# A Nanobody on a Helical Repeat Protein: A Study in Interface Chemistry

## The target and its site

The target is a tetratricopeptide repeat protein from an unclassified *Bosea*, a bacterium; the sequence studied may be only one domain of it. Repeats of this family are pairs of packed helices, and they commonly serve as surfaces for binding other proteins.

Target sequence: MTVGLLALGAAAASLPETLRASPFAALSPRLMMKEPFREEALRDFADRADTFQADRWCSVAALQGAALLRAVSAERALSAGAADADAGLEALKRSASSLLGCSPTLGFAWFALYWVEVNRFGPTERALSYLEMSYSTAPREAWTALMRNEAATRVLALVSSQVRAEILEEWRDLLKAGLFDHASRVLARADAARRETLVAALTGLDPDTLKWFPSYLGRVGLELELPGIRDDPSAERDRARRFR

The binder is a nanobody, a single antibody domain that makes contact mainly through three loops, CDR1, CDR2 and CDR3. Its residues are numbered sequentially along the chain, not by an antibody scheme.

Starting binder sequence: QVQLVETGGGLVQAGGSLRLSCAASGRTIDIYPLAWFRQAPGTEREFVALINLVDVTHYADSVKGRFVISRDNDKNMAYLQMNSLKSEDTAIYYCGAFRRFRGDNIESPSNIDYWGQGTQVTVSS

Computed backbone of the complex, before any changes:
Amino acid sequence: MTVGLLALGAAAASLPETLRASPFAALSPRLMMKEPFREEALRDFADRADTFQADRWCSVAALQGAALLRAVSAERALSAGAADADAGLEALKRSASSLLGCSPTLGFAWFALYWVEVNRFGPTERALSYLEMSYSTAPREAWTALMRNEAATRVLALVSSQVRAEILEEWRDLLKAGLFDHASRVLARADAARRETLVAALTGLDPDTLKWFPSYLGRVGLELELPGIRDDPSAERDRARRFR
Amino acid sequence: QVQLVETGGGLVQAGGSLRLSCAASGRTIDIYPLAWFRQAPGTEREFVALINLVDVTHYADSVKGRFVISRDNDKNMAYLQMNSLKSEDTAIYYCGAFRRFRGDNIESPSNIDYWGQGTQVTVSS
Repeated sequence: MTVGLLALGAAAASLPETLRASPFAALSPRLMMKEPFREEALRDFADRADTFQADRWCSVAALQGAALLRAVSAERALSAGAADADAGLEALKRSASSLLGCSPTLGFAWFALYWVEVNRFGPTERALSYLEMSYSTAPREAWTALMRNEAATRVLALVSSQVRAEILEEWRDLLKAGLFDHASRVLARADAARRETLVAALTGLDPDTLKWFPSYLGRVGLELELPGIRDDPSAERDRARRFR
Repeated sequence: QVQLVETGGGLVQAGGSLRLSCAASGRTIDIYPLAWFRQAPGTEREFVALINLVDVTHYADSVKGRFVISRDNDKNMAYLQMNSLKSEDTAIYYCGAFRRFRGDNIESPSNIDYWGQGTQVTVSS
């Protein structure tokens, strides 16, 4: 049995609103909750990994599993307002640091550090440095992109022009991959300026790529003009007639 | 912009020790990964050590176990402790700071945004 983050794509549609706000929480809990014995094994393995630090023998898969478990725990504690939320964030920070000892360019680990820092102190310059590292080490890694993009689009105004471009290219890549549920959530939560920026970033995409996106936007109560998709009923009727 | 100045170089006998310092000004170093490079005459700059934003370190194989990189964010200083020095360690040592990697190679000098002027280390036999 495998812990596959892409296997959680269908799970995103059923997650509570608070879990959808956290990229780690959206992906991990459903796998872990379906297999409680494996969750206990991952906790035990995470504890053993802390004992055998990365300067000896590394298991990136085990350390990554430990980091994901700790991210889920920290997100739940933050959502609940729990007194031990900061201890959970510290545990995640240690897990991410261990990963970087084994794999210094692992973009997930840099994003985890960003997430810890932003939840403790907000989007400080230190937090944004972690985010920049995440993009420089994993600019196009699909599963990191899925977890990172929602958080990163919230800070578009705060990042350098290079990181801003990387976030927007990631955004375009997710739309090209048909991840419209993610994209509609990002736009629904965005203010007007961010929404305009994200919509404008879709300029030049093939209109067929975006053809189902308006349906997903409708589910979250949005009607937006998308580049290359016009609200011309006659043009849409003509296209439909041609394919009958 | 951060400015970096190396000190602590000099002449030392093989087997000896030396500590290099890198003083930063203009910005705090807690937002930069920091690295040491070295350059012998007629060669390209060679990676020595890296300390990242959470104090995880990486070393070139040739110095692993002998050199220790560290930093003190409160003093805005980075350090390279060099032990068991060899004649092959003779070079100009440079402190570097950067914001991002520019490719897959963490040891590439092209990652460095800001360089110090360098300090000479000479190891005599």

All structures and binding effects described here are computed estimates, which only experiment could confirm.

The site combines two kinds of surface. One is largely apolar: Leu100, Trp110, Leu113, Tyr130 and Met133 on helices, with Pro104 on a neighboring loop. The other is acidic, with Glu125, Glu132 and Glu166. In the starting model, CDR2 of the binder covers much of the apolar part, CDR1 lies near Glu125 and Arg126, and CDR3 reaches both Met133 and the acidic residues. This starting design is the first template; each candidate below is compared with the template of its moment.

## First probes across the three loops

The first candidate carries I31K, in CDR1. In the template, the binder's Ile31 packs against the target's Glu125, and its backbone hydrogen-bonds to Ser129. The thing to know about I31K is that it is predicted to weaken the interaction with the target severely. The template stands. The model finds no dependable placement for the candidate, so no new contacts can be read. Lysine might be expected to welcome Glu125, but it also brings a positive charge close to the target's Arg126, which may be part of the difficulty.

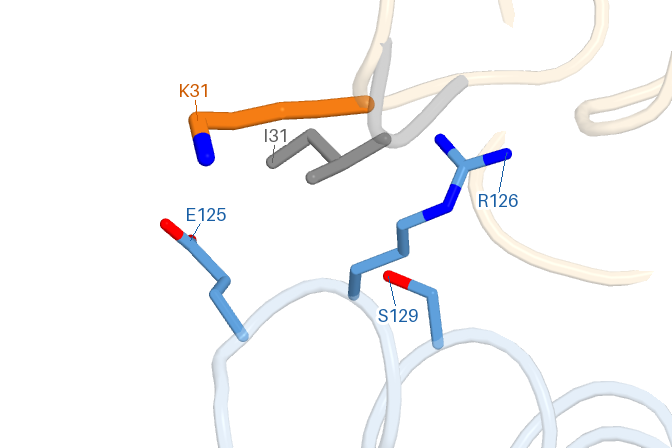
I31K beside the target's Glu125, Arg126 and Ser129, with the old side chain in gray, the new one in orange and target residues in blue, the variant laid onto the template's pose. Throughout, dashed lines are the polar contacts of just the one model drawn; only those that persist from model to model count as bonds in the text.

The next replacement is S110E, in CDR3. Ser110 of the binder has no steady contact with the target. The S110E mutant should bind the target far less avidly than the template, by the model's estimate, and it is not carried forward. Its placement is uncertain too. The contacts offer no explanation, since the original serine touches nothing that could be lost.

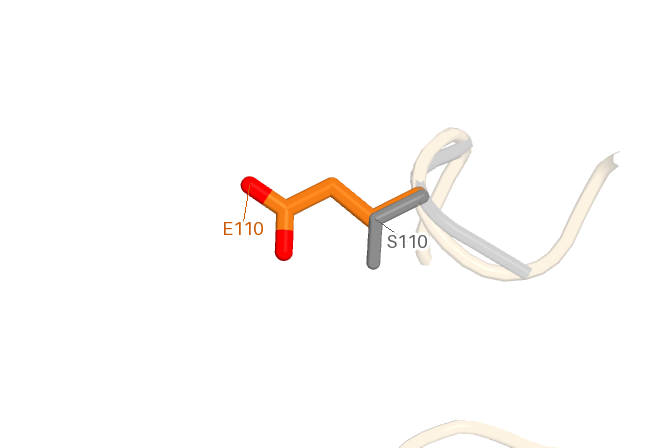
S110E in CDR3, where no target residue is close enough to be drawn.

N52G alters CDR2. The binder's Asn52 packs on the target's Trp110, and glycine removes the side chain that does so. The model suggests that N52G leaves affinity for the target far lower than before, so Asn52 stays in the template. No reliable pose emerges for the candidate. The likely reason is simple: glycine has no side chain to lay against the tryptophan.

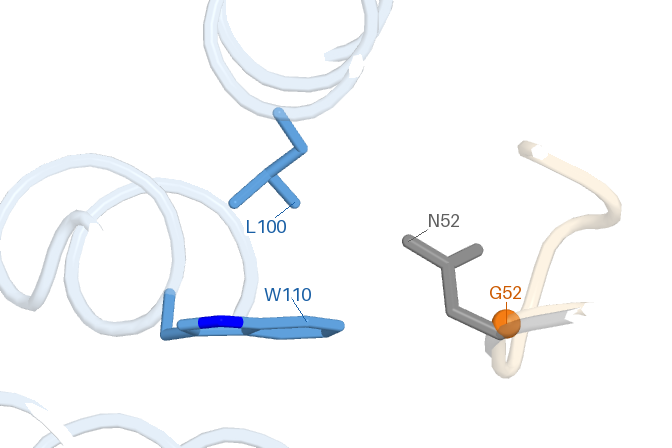
N52G near the target's Leu100 and Trp110, laid onto the template's pose.

A double replacement follows, V54L/F98S. Val54, in CDR2, packs on the target's Leu113 and Tyr130; Phe98, in CDR3, packs on Met133. Against the target, the V54L/F98S variant is predicted to perform far worse than the template, which remains unchanged. The model cannot place it with confidence. Serine gives up the apolar, aromatic surface that phenylalanine offers Met133, while leucine is merely larger than valine, but the two effects are not separated here.

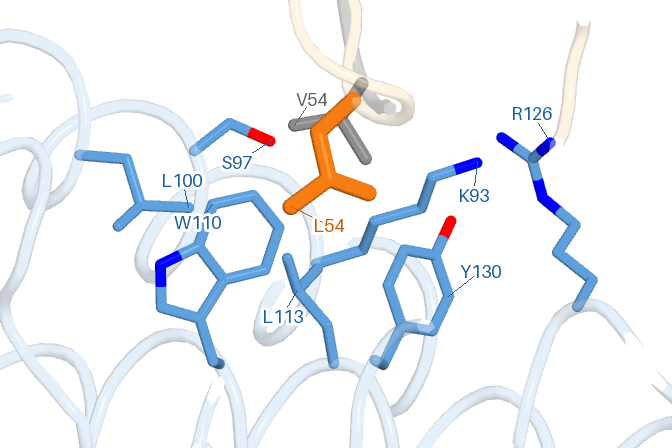
V54L of the V54L/F98S pair, laid onto the template's pose, with the target's Leu100, Trp110, Leu113 and Tyr130 among the residues drawn.

N52H/H58S changes two CDR2 positions together. Asn52 packs on the target's Trp110 and His58 on its Pro104. In this model, N52H/H58S appears to leave the binder much worse at binding the target, and the template is kept. The pose is again unresolved. Serine is smaller than histidine and can cover less of Pro104, which may contribute, though the share owed to each replacement is unknown.

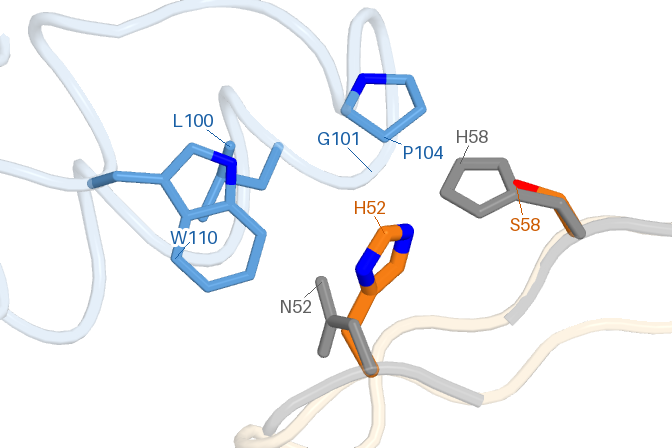
N52H/H58S with the target's Leu100, Gly101, Pro104 and Trp110.

## The arginines of CDR3

R99Y replaces a CDR3 arginine that, in the template, hydrogen-bonds to the target's Ser129 and forms a salt bridge with Glu132. Once R99Y is introduced, the interaction between this binder and the target is predicted to weaken greatly. Arg99 therefore stays. No trustworthy arrangement is found for the new side chain. One possibility is that the bulky, rigid ring of tyrosine fits poorly where a flexible arginine had been.

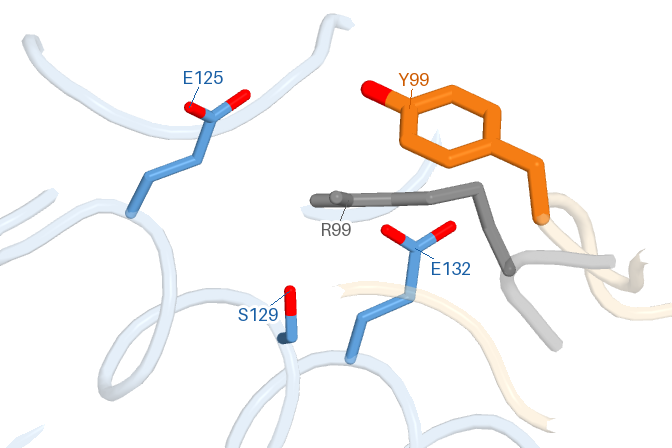
R99Y near the target's Glu125, Ser129 and Glu132, laid onto the template's pose.

R100Q concerns the neighboring position. The binder's Arg100 packs on the target's Glu132, Ser136 and Gln162, and forms salt bridges with Glu132 and Glu166. The thing to know about R100Q is that it is expected to weaken the interaction with the target drastically; the template is retained. The candidate's pose is not defined. Glutamine is polar but uncharged, so it cannot replace the salt bridges to the two glutamates, a probable cause of the loss.

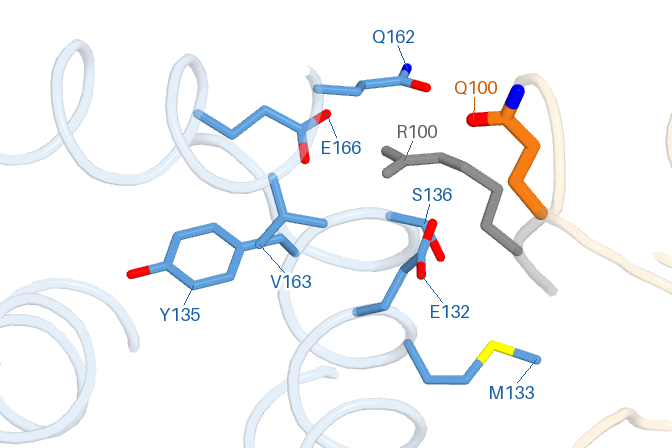
R100Q among the target's Glu132, Ser136, Gln162 and Glu166, laid onto the template's pose.

R99N returns to position 99 with a smaller side chain, again in place of the arginine that meets Ser129 and Glu132. The R99N mutant should bind the target about as the template does, according to the model, and the template is left as it was. Asn99 makes only slight contact with Glu132 and Met133. Both the charge and most of the contact are gone at little predicted cost, which suggests that the salt bridge at this position is not essential.

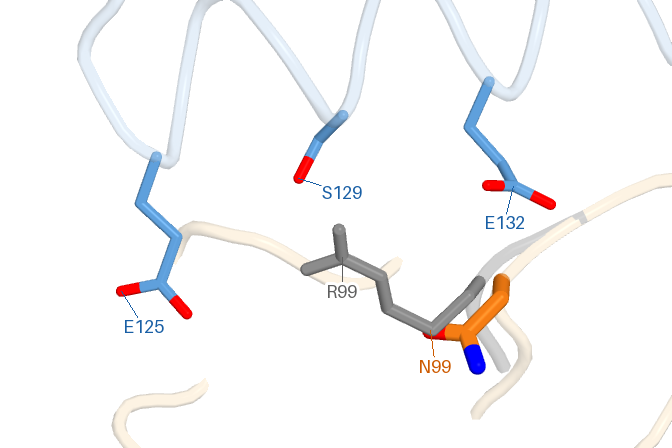
R99N near the target's Glu125, Ser129 and Glu132.

## The CDR1 edge

D30S/P33A makes two replacements in CDR1. Asp30 contacts the target through its backbone, which hydrogen-bonds to Arg126; Pro33 packs on Met133. The model suggests that D30S/P33A leaves affinity for the target higher than before, and the pair is carried into the template. Ser30 keeps the backbone hydrogen bond, Ala33 only grazes Met133, and the binder's Leu53 no longer packs on Ser129. None of this explains a gain, and the two replacements cannot be credited separately.

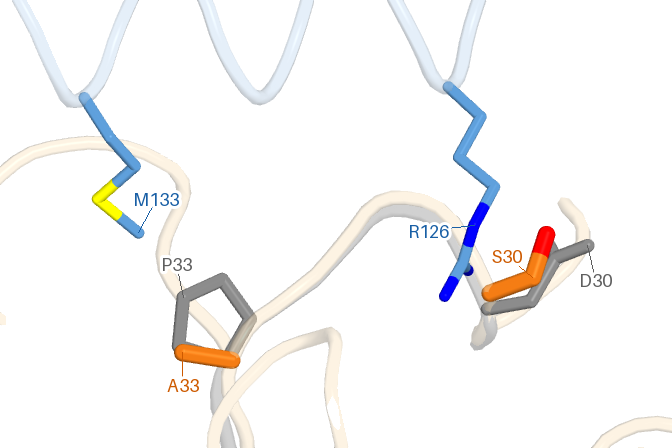
D30S/P33A with the target's Arg126 and Met133.

## The far side of CDR3

S110E is now tried on the template that carries Ser30 and Ala33. Ser110 still has no steady contact with the target. Against the target, the S110E variant is predicted to perform on par with the template, which is not changed. Glu110 makes no steady contact either, in keeping with a neutral result. Why the same replacement looked so harmful in the earlier template remains unexplained.

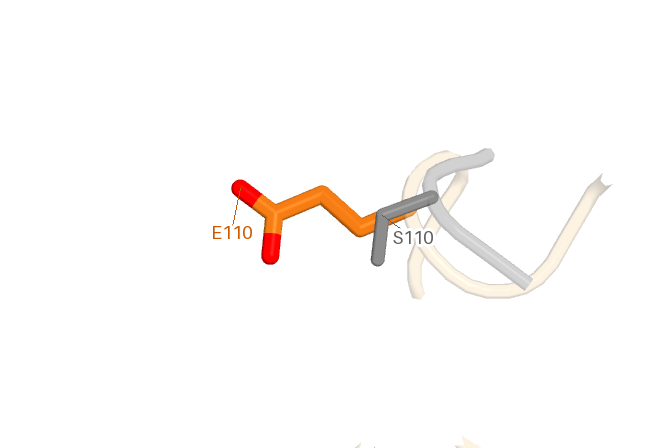
S110E in the D30S/P33A template, with no target residue close enough to be drawn.

I106Y also lies in CDR3, where the binder's Ile106 packs on the target's Pro104. In this model, I106Y appears to leave the binder better at binding the target, and Tyr106 joins the template. Tyr106 still packs on Pro104. Nearby, the side chain of the binder's His58 now hydrogen-bonds to the backbone of Leu100 and packs on Gly101, while Arg99 loses its salt bridge with Glu132. Aromatic rings commonly pack well against proline, which may account for part of the gain.

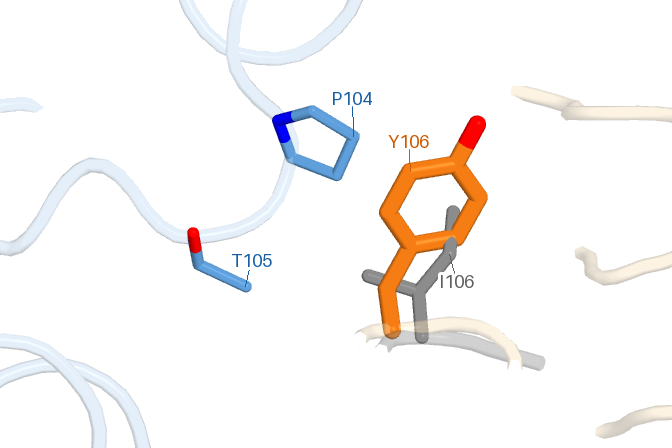
I106Y beside the target's Pro104 and Thr105.

## Position 52, facing the tryptophan

N52D keeps nearly the size of asparagine but adds a negative charge, at the position that packs on the target's Trp110. Once N52D is introduced, the interaction between this binder and the target is predicted to persist essentially unaltered, so Asn52 remains in the template. Asp52 still packs on Trp110. Elsewhere in the binder, Ile31 gains packing on Ser129, Leu50 on Pro104 and Val56 on Leu100, whereas Phe98 loses Met133 and Arg99 its hydrogen bond to Ser129. These gains and losses may roughly offset one another.

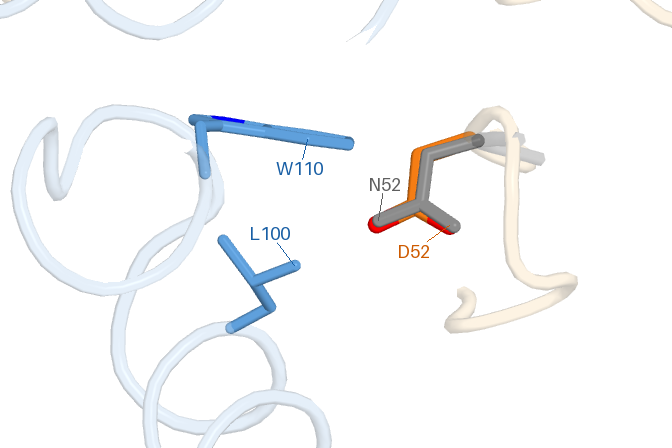
N52D near the target's Leu100 and Trp110.

N52L puts an apolar side chain in the same place, again replacing the asparagine that packs on Trp110. The thing to know about N52L is that it is predicted to strengthen the interaction with the target, and it enters the template. Leu52 packs on Leu100 and Pro104 as well as Trp110. The binder's Leu50 and Phe101 also gain packing on Pro104, and Val56 on Leu100. Leucine's greater apolar surface suits these neighbors, a plausible source of the improvement.

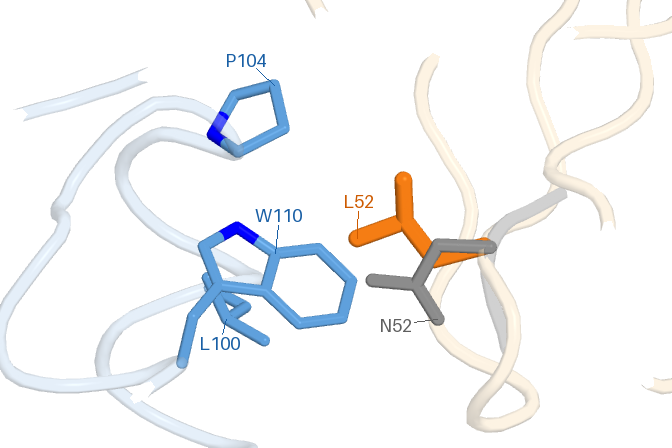
N52L with the target's Leu100, Pro104 and Trp110.

L52E tests the new leucine, which now packs on the target's Leu100, Pro104 and Trp110. The L52E mutant should bind the target far less avidly than the template, on the model's estimate, and Leu52 is kept. The pose cannot be fixed with confidence. Glutamate gives up the apolar character that matches these three residues, which probably matters; since aspartate is tolerated in place of asparagine, negative charge alone is not a sufficient explanation.

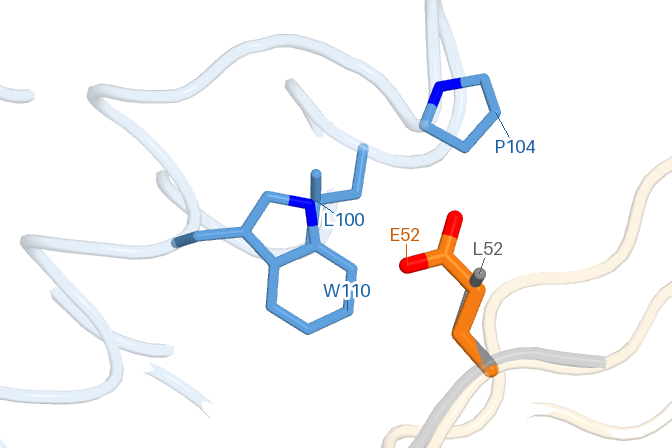
L52E near the target's Leu100, Pro104 and Trp110, laid onto the template's pose.

## The core of CDR3

F101G/N111D changes two CDR3 positions. The binder's Phe101 packs on the target's Pro104, Thr105, Met133 and Thr137, and its backbone hydrogen-bonds to Ser136; Asn111 has no steady contact. The model suggests that F101G/N111D leaves affinity for the target far lower than before, and the template stands. Gly101 keeps the backbone hydrogen bond but none of the packing, and Asp111 makes no steady contact. The binder shifts, and Leu50 and Leu52 lose their contacts with Pro104, Leu52 also losing Leu100. Loss of the large aromatic side chain is the likelier cause, though the pair was not separated.

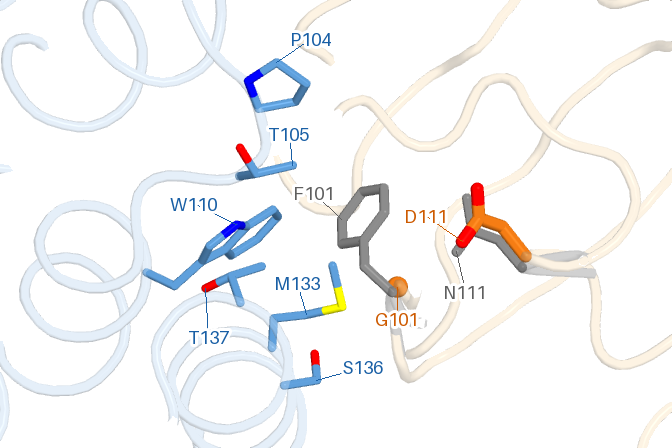
F101G/N111D with the target's Pro104, Thr105, Met133, Ser136 and Thr137.

The best design overall is therefore the starting nanobody with D30S, P33A, I106Y and N52L. It is predicted to bind far better than the start, and the model places its interface with confidence.

Final binder sequence: QVQLVETGGGLVQAGGSLRLSCAASGRTISIYALAWFRQAPGTEREFVALILLVDVTHYADSVKGRFVISRDNDKNMAYLQMNSLKSEDTAIYYCGAFRRFRGDNYESPSNIDYWGQGTQVTVSS

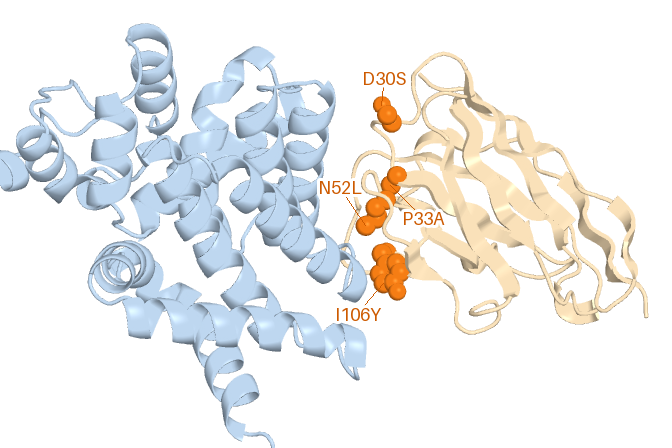
The whole final complex, with the target in pale blue, the binder in pale orange and the side chains that differ from the start shown as orange spheres.

## What this target wants from a binder

The predictions favor an apolar CDR2 set against the target's Leu100, Pro104, Trp110, Leu113 and Tyr130. Position 52 is the most fully explored: leucine is preferred, asparagine and aspartate are acceptable in the templates where they were compared, and glycine and glutamate are to be avoided. Histidine there fared badly, but only alongside H58S. Around it, Leu50, Leu53, Val54 and Val56 supply further apolar contact, and His58 is best kept, with the same reservation about its partner.

In CDR3, position 100 favors a positive charge to meet Glu132 and Glu166; glutamine does not suffice. Position 99 is more forgiving: asparagine is tolerated, tyrosine is not, and the final model shows no steady contact there. Position 106 favors tyrosine over isoleucine against Pro104. Large aromatic side chains at 98 and 101 appear worth keeping beside Met133, though each was removed only in company with another replacement.

In CDR1, Ile31 is preferred to lysine, and Arg27 keeps a salt bridge with Glu125 that was never tested. Serine at 30 and alanine at 33 are favored as a pair, for reasons the contacts do not reveal. Position 110 carries a caution instead of a rule: the same glutamate is predicted to be harmful in one template and harmless in another, so a replacement far from the target is best judged in the design that will carry it.